Biochemist: An asparagine on one of the target's helices hydrogen-bonds to both the backbone and a side chain of this nanobody's CDR3. The target is a RelE/StbE family addiction module toxin from the Parcubacteria group.

Its sequence is: MYRIVYTRKFLKDFKKCSKSGISFREKLNEVIELLGSGSTLPEKYKDHKLNGEWEGYRECHILFDLLLVYKYCDKNVELVTLDTHDALF

The starting nanobody is: DVQLQESGGGLVQAGGSLRLSCAASGSIISSFNAGWWRQAPGKEREFVARINTDGGIRLADSVKGRFTISIDSAENTLALQMNRLKPEDTAVYYCFAAEYSLYWGQGTQVTVSS

Predicted complex (target, then binder):
Amino acid sequence: MYRIVYTRKFLKDFKKCSKSGISFREKLNEVIELLGSGSTLPEKYKDHKLNGEWEGYRECHILFDLLLVYKYCDKNVELVTLDTHDALF
Amino acid sequence: DVQLQESGGGLVQAGGSLRLSCAASGSIISSFNAGWWRQAPGKEREFVARINTDGGIRLADSVKGRFTISIDSAENTLALQMNRLKPEDTAVYYCFAAEYSLYWGQGTQVTVSS
């Protein structure tokens, strides 16, 4: 099982998004449970590897326009950032 | 933070029953999505059961009709009643609690002999 750890960037992003409603809460918690178990995310989350300067990181879609960037590190899953595509890239 | 401690694992014959408990401290367990995952030797981890904060229950297809998940609010414990156990149910069972944070117990071994 993996522990979930957070970057300072993620915590700032999460604070801005924590008022996004029930769908955000339900989907983020499901993703967190699945990542902590090491299971593959359902296809609806469009989970995939990142390349280039983000090599070793993955991203998935929590909501249509809201992305989670994360990385597996040893026994941890590090949640790196949570924001819209435009704000991240 | 919440601390989770599993108990109730052990050796049981096929067809028997076990009741797993997960004691929570530091926070109220019903304020989390809480449940159980399991891992058998050499196999991937498998979802078993979850209670959501709204009281909704989900069970894996492999355990429906045999396992029941519940919360005892007075004792602040999550329970998994496992009936009609099969050798395939042999695994380490981990309780979890999730509400943007994720907490795991250390696991309890369940062994079902044929």
């Amino acid at each position: 099982m993996y522990r979930i750890v957070y970057t300072r960037k993620f915590l700032k992003d999460f604070k801005k998004c924590s008022k996004s409603g029930i769908s955000f809460r339900e989907k983020l918690n499901e993703v967190i449970e699945l990542l902590g178990s090491g299971s593959t995310l359902p296809e609806k989350y469009k989970d995939h590897k990142l390349n280039g300067e983000w090599e070793g990181y993955r991203e998935c879609h929590i909501l249509f326009d809201l992305l989670l960037v994360y990385k597996y590190c040893d026994k941890n899953v590090e949640l790196v950032t949570l924001d819209t595509h435009d704000a991240l890239f | 933070d919440v601390q989770l401690q599993e108990s109730g694992g052990g050796l049981v014959q096929a067809g028997g029953s076990l009741r797993l408990s997960c004691a929570a401290s530091g926070s109220i367990i019903s304020s989390f999505n809480a449940g159980w995952w399991r891992q058998a030797p050499g196999k991937e981890r498998e979802f078993v059961a979850r209670i959501n904060t709204d009281g909704g229950i989900r069970l894996a297809d492999s355990v429906k009709g045999r396992f029941t998940i519940s919360i005892d609010s007075a004792e602040n414990t999550l329970a998994l009643q496992m009936n009609r156990l099969k050798p395939e149910d042999t695994a380490v069972y981990y309780c979890f609690a999730a509400e943007y944070s994720l907490y795991w117990g250390q696991g309890t071994q369940v062994t079902v002999s044929s």

Structural biologist: That is target N29, numbering each chain sequentially rather than by an antibody scheme. Every structure and binding effect we discuss is computed, not measured. Each variant is compared with the best design so far, the reference.

Biochemist: Should I expect Y100→L in CDR3 to leave binding intact, or change it?

Structural biologist: Change it, much for the worse, by prediction. Binder Y100 lies against target F14, R25, L28 and N29, its backbone hydrogen-bonded to Y6 and N29. This variant has no reliable docking, so contacts cannot explain the loss.

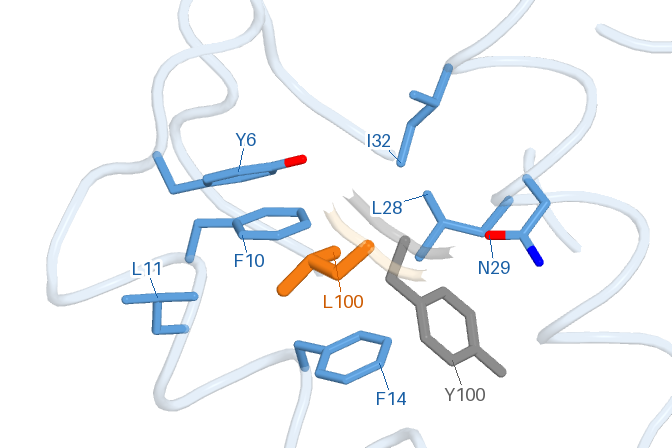
Y100→L, with the old side chain gray, the new one orange, and target residues including Y6, F14 and N29 blue. Throughout, dashed lines are the polar contacts of just the one model drawn; only those that persist from model to model count as bonds in the text.

Biochemist: Is Y100→D with S101→I an improvement or a regression?

Structural biologist: A large predicted regression, with no dependable placement. Binder S101 only grazes target Y6. Putting aspartate's charge near target F14 and L28 may be costly, but the mutations aren't separated.

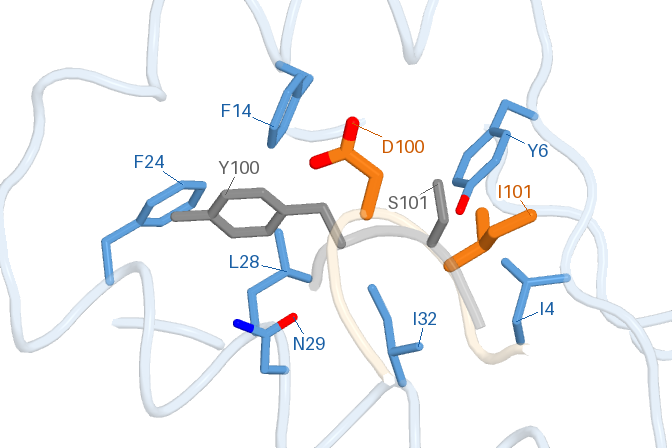
Y100→D and S101→I, laid onto the reference pose, near target Y6, F14 and L28.

Biochemist: Does A98→Q with Y100→W bind tighter or looser?

Structural biologist: Far looser, as modelled. Binder A98 just brushes target N29. Enlarging both CDR3 residues could crowd that helix, though the variant's position is too uncertain to tell.

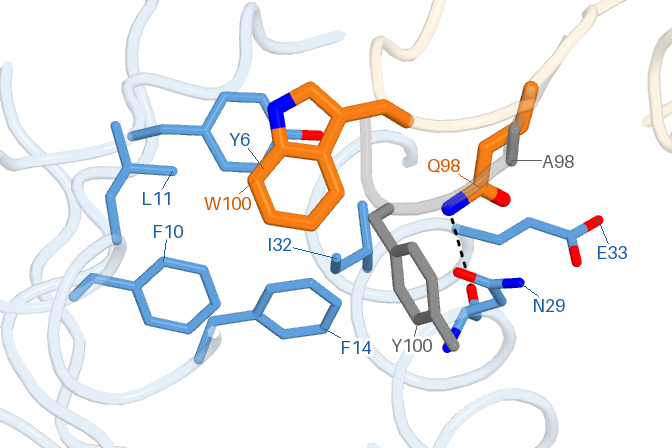
A98→Q and Y100→W near target F14, N29 and I32.

Biochemist: How would you categorise N33→A with L102→F?

Structural biologist: Strongly affinity-reducing, by prediction, without a settled complex. Binder N33, in CDR1, skims target N29, while CDR3's L102 nestles against target I4, I32, E33 and G36. A rigid ring may fit there poorly, but either mutation could be responsible.

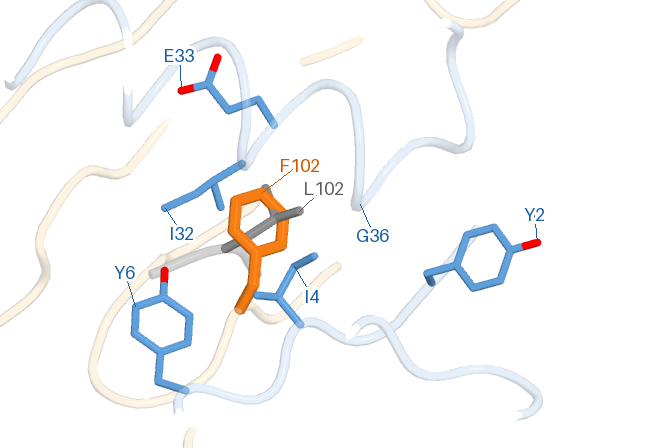
L102→F near target I4, I32, E33 and G36.

Biochemist: Would a variant with Y100→R and L102→I lose grip?

Structural biologist: Yes, its predicted grip loosens greatly, and no trustworthy arrangement emerges. Arginine brings charge toward target F14, and isoleucine shifts the branching beside target I32. Either might disturb packing.

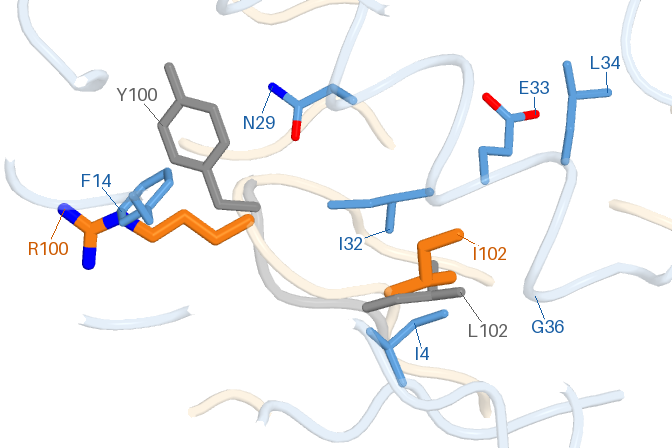
Y100→R and L102→I, laid onto the reference pose, near target I4, F14 and I32.

Biochemist: Do F96→N and Y100→H leave binding intact?

Structural biologist: No, predicted binding is much worse, and the docking is unresolved. Binder F96, in CDR3, rests on target E33. Both replacements are smaller and more polar, so lost packing is plausible.

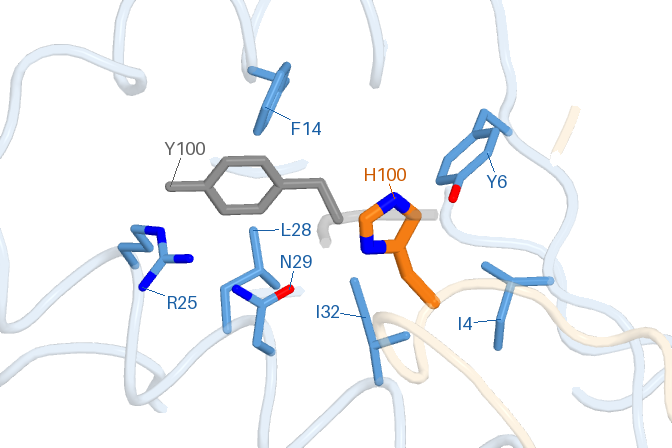
Y100→H, laid onto the reference pose, near target F14, R25 and L28.

Biochemist: Is I28→P with A98→V an improvement or a regression?

Structural biologist: A large predicted improvement, and both enter the reference. Where alanine hardly reaches target N29, valine packs against N29 and I32, although binder L102 loses contact with target E33. Binder position 28, in CDR1, has no steady contact before or after. Valine probably fills a small gap, but proline may contribute by stiffening its loop.

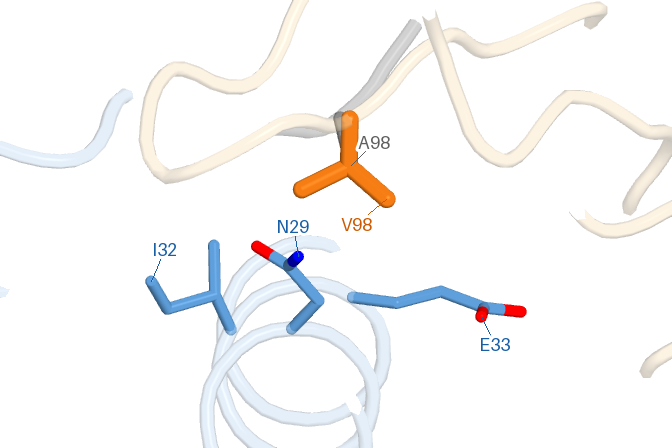
A98→V near target N29, I32 and E33.

Biochemist: Is the variant with N33→S and T53→D tighter or looser?

Structural biologist: Looser, by prediction. In CDR2, T53's hydrogen bond to target R25 becomes a salt bridge, while serine loses binder N33's slight touch on target N29. The contacts don't readily explain the decline; perhaps the charge pair fails to repay the cost of shedding water.

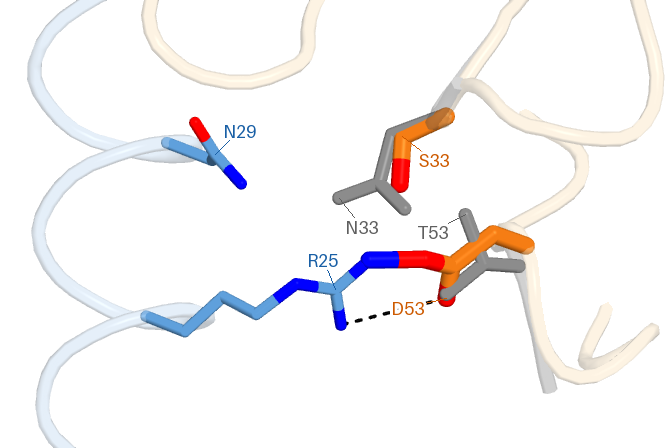
N33→S and T53→D near target R25 and N29.

Biochemist: Which category fits E99→N with Y100→G?

Structural biologist: Strongly affinity-reducing, as computed. Binder E99, in CDR3, loses its salt bridge to target R25 and hydrogen bond to N29. Glycine keeps the backbone bonds to target Y6 and N29 but none of tyrosine's packing. Those bonds apparently cannot cover the combined losses.

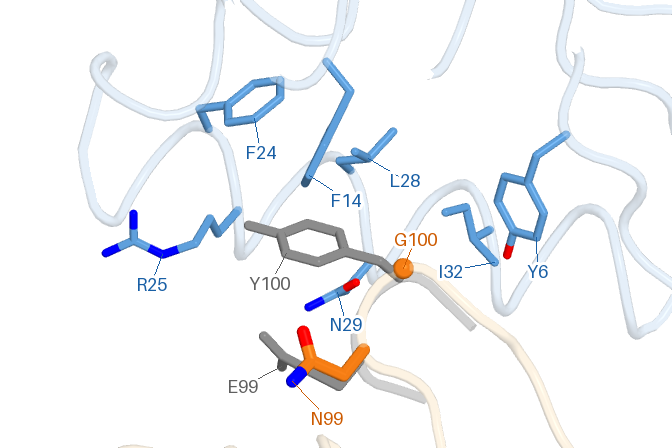
E99→N and Y100→G near target Y6, F14, R25 and N29.

Biochemist: Would N52→K with S101→Y loosen the grip?

Structural biologist: No, the predicted grip tightens, and both are carried forward. Tyrosine packs against target Y6, which serine only grazes, and binder L102 gains a backbone hydrogen bond to Y6. Binder E99 also adds packing against target R25. In CDR2, K52 just reaches target E26, where N52 has no steady contact. The aromatic contact looks the likelier cause, but it isn't isolated.

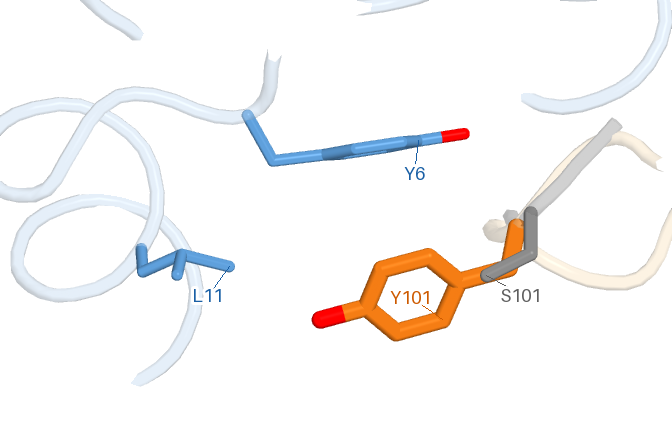
S101→Y near target Y6 and L11.

Biochemist: Should E99→S with Y101→R change binding?

Structural biologist: Yes, much for the worse in the prediction, with no reliable bound position. The pair removes the acid facing target R25 and the ring against target Y6; I can't apportion the loss.

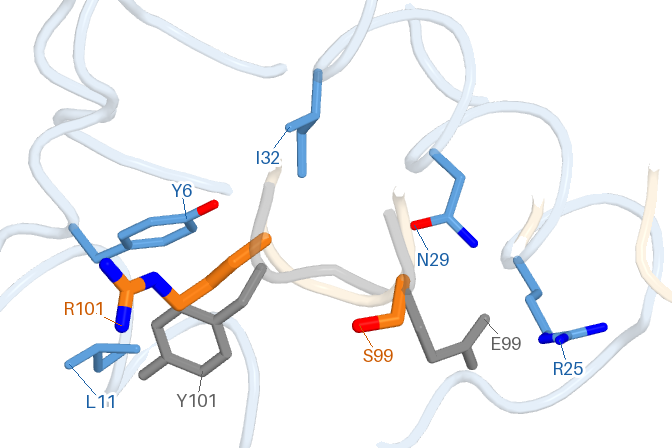
E99→S and Y101→R, laid onto the reference pose, near target Y6, R25 and N29.

Biochemist: Is T53→I with Y100→N an improvement or a regression?

Structural biologist: A large predicted regression. Isoleucine drops the hydrogen bond to target R25. Asparagine keeps the backbone bonds but gives up packing against target F14, F24, R25, L28 and N29. As with glycine, this suggests that position 100 needs nonpolar bulk, though neither mutation comes alone.

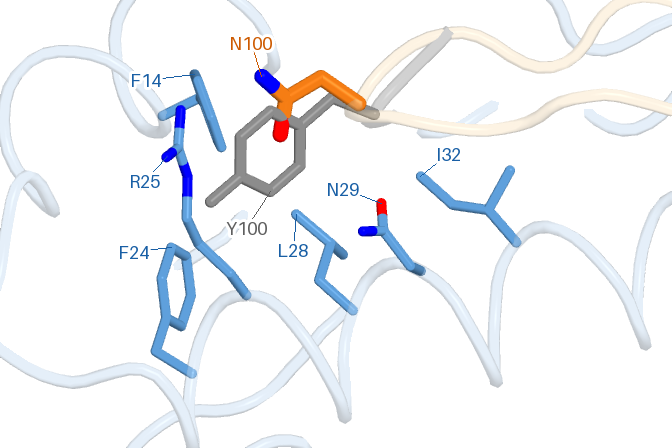
Y100→N near target F14, F24, R25 and L28.

Biochemist: Is E99→N alone tighter or looser?

Structural biologist: Neither; predicted affinity roughly matches the reference, which keeps E99. Asparagine merely brushes target R25 and N29, so the salt bridge and hydrogen bond seem dispensable here. That points toward glycine in the earlier pair, although the reference has since changed.

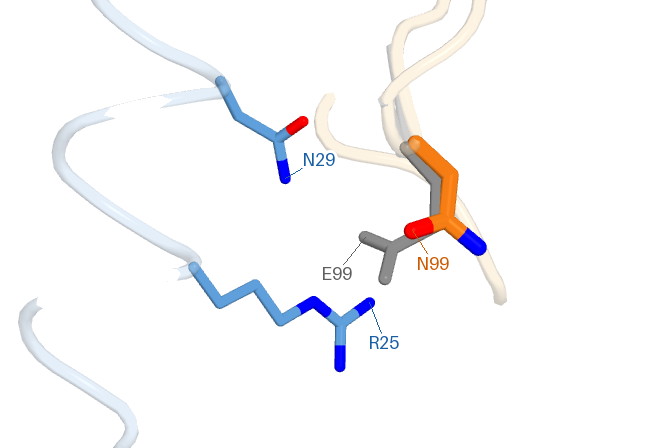
E99→N near target R25 and N29.

Biochemist: How would you categorise Y100→L on the present reference?

Structural biologist: Affinity-enhancing, by prediction, and it becomes the reference. Leucine keeps both backbone bonds and the contact with target F14, trading F24, R25, L28 and N29 packing for Y6 and F10. Binder N33 gains a hydrogen bond to target E26, and binder W37 and L102 pack against target E33. Binder D54 no longer sits near the like-charged target E26, while binder R45 and T53 lose hydrogen bonds.

The same mutation fares badly in the starting design. Presumably the intervening mutations, perhaps V98 and Y101, hold the loop so that leucine can settle among the target's aromatic rings.

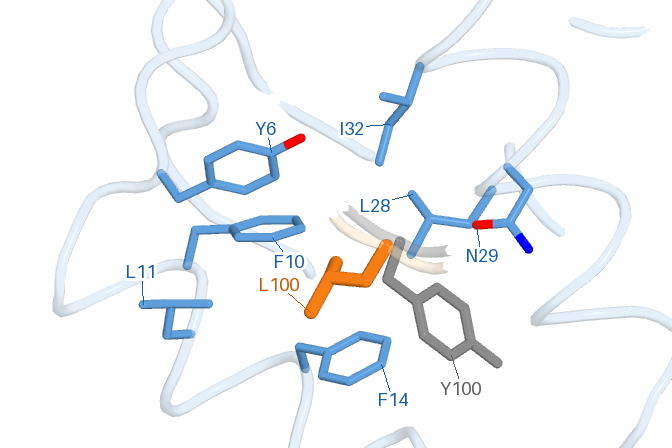
Y100→L near target Y6, F10 and F14.

Biochemist: Would Y101→E lose grip?

Structural biologist: Yes, the modelled grip loosens. Glutamate still lies against target Y6, and binder R45 and W104 even gain contacts with target S37 and G36, respectively. Contacts alone don't explain it, but a flexible, charged side chain probably partners Y6 less well than a ring does.

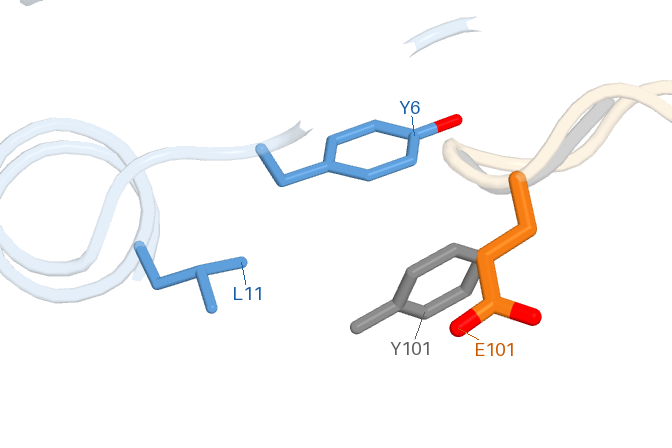
Y101→E near target Y6 and L11.

Biochemist: Do L100→M and L102→V leave binding intact, or change it?

Structural biologist: They change predicted binding, much for the worse. The backbone bonds survive, but methionine swaps target F10 for L11, and the shorter valine keeps target I32 while losing E33. Shape seems to matter beyond hydrophobicity, at one position or both.

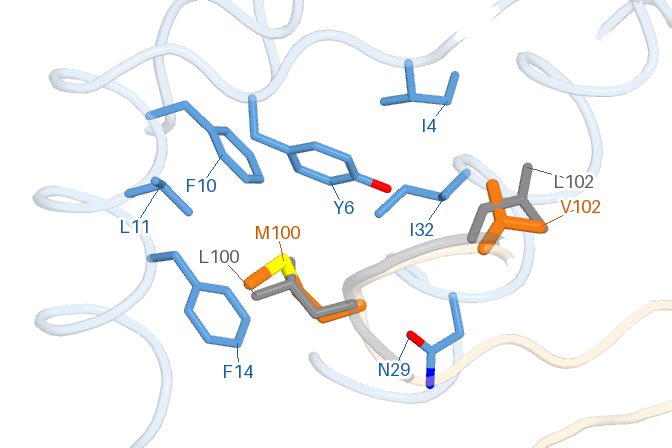
L100→M and L102→V near target Y6, F10, L11 and I32.

Biochemist: Which design is best overall?

Structural biologist: The one carrying I28→P, N52→K, A98→V, Y100→L and S101→Y. It is predicted to bind far better than the start, with a confidently modelled interface.

Its sequence is: DVQLQESGGGLVQAGGSLRLSCAASGSPISSFNAGWWRQAPGKEREFVARIKTDGGIRLADSVKGRFTISIDSAENTLALQMNRLKPEDTAVYYCFAVELYLYWGQGTQVTVSS

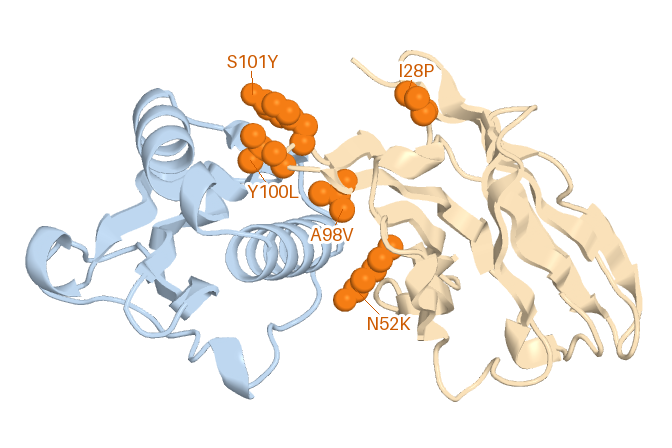
The final complex, with the target pale blue, the binder pale orange and side chains that differ from the start as orange spheres.

Biochemist: So what does this target want from a binder?

Structural biologist: The predictions favor a CDR3 whose backbone hydrogen-bonds to target Y6 and N29, with closely fitted side chains: compact V98 against target N29, aromatic Y101 against Y6, and L102 against I32 and E33. Position 100 wants nonpolar bulk against target F14, with leucine beating tyrosine only once the other mutations are present.

Around that core, binder W37, R50 and F96 engage target E33 by hydrogen bond, salt bridge and packing, while framework R45 and W104 cover target M1, though none is tested singly. Salt bridges to target R25 appear optional. The predictions argue against charge at 101 and, judging only from paired mutations, against tiny or strongly polar residues at 100 and against reshaping L102.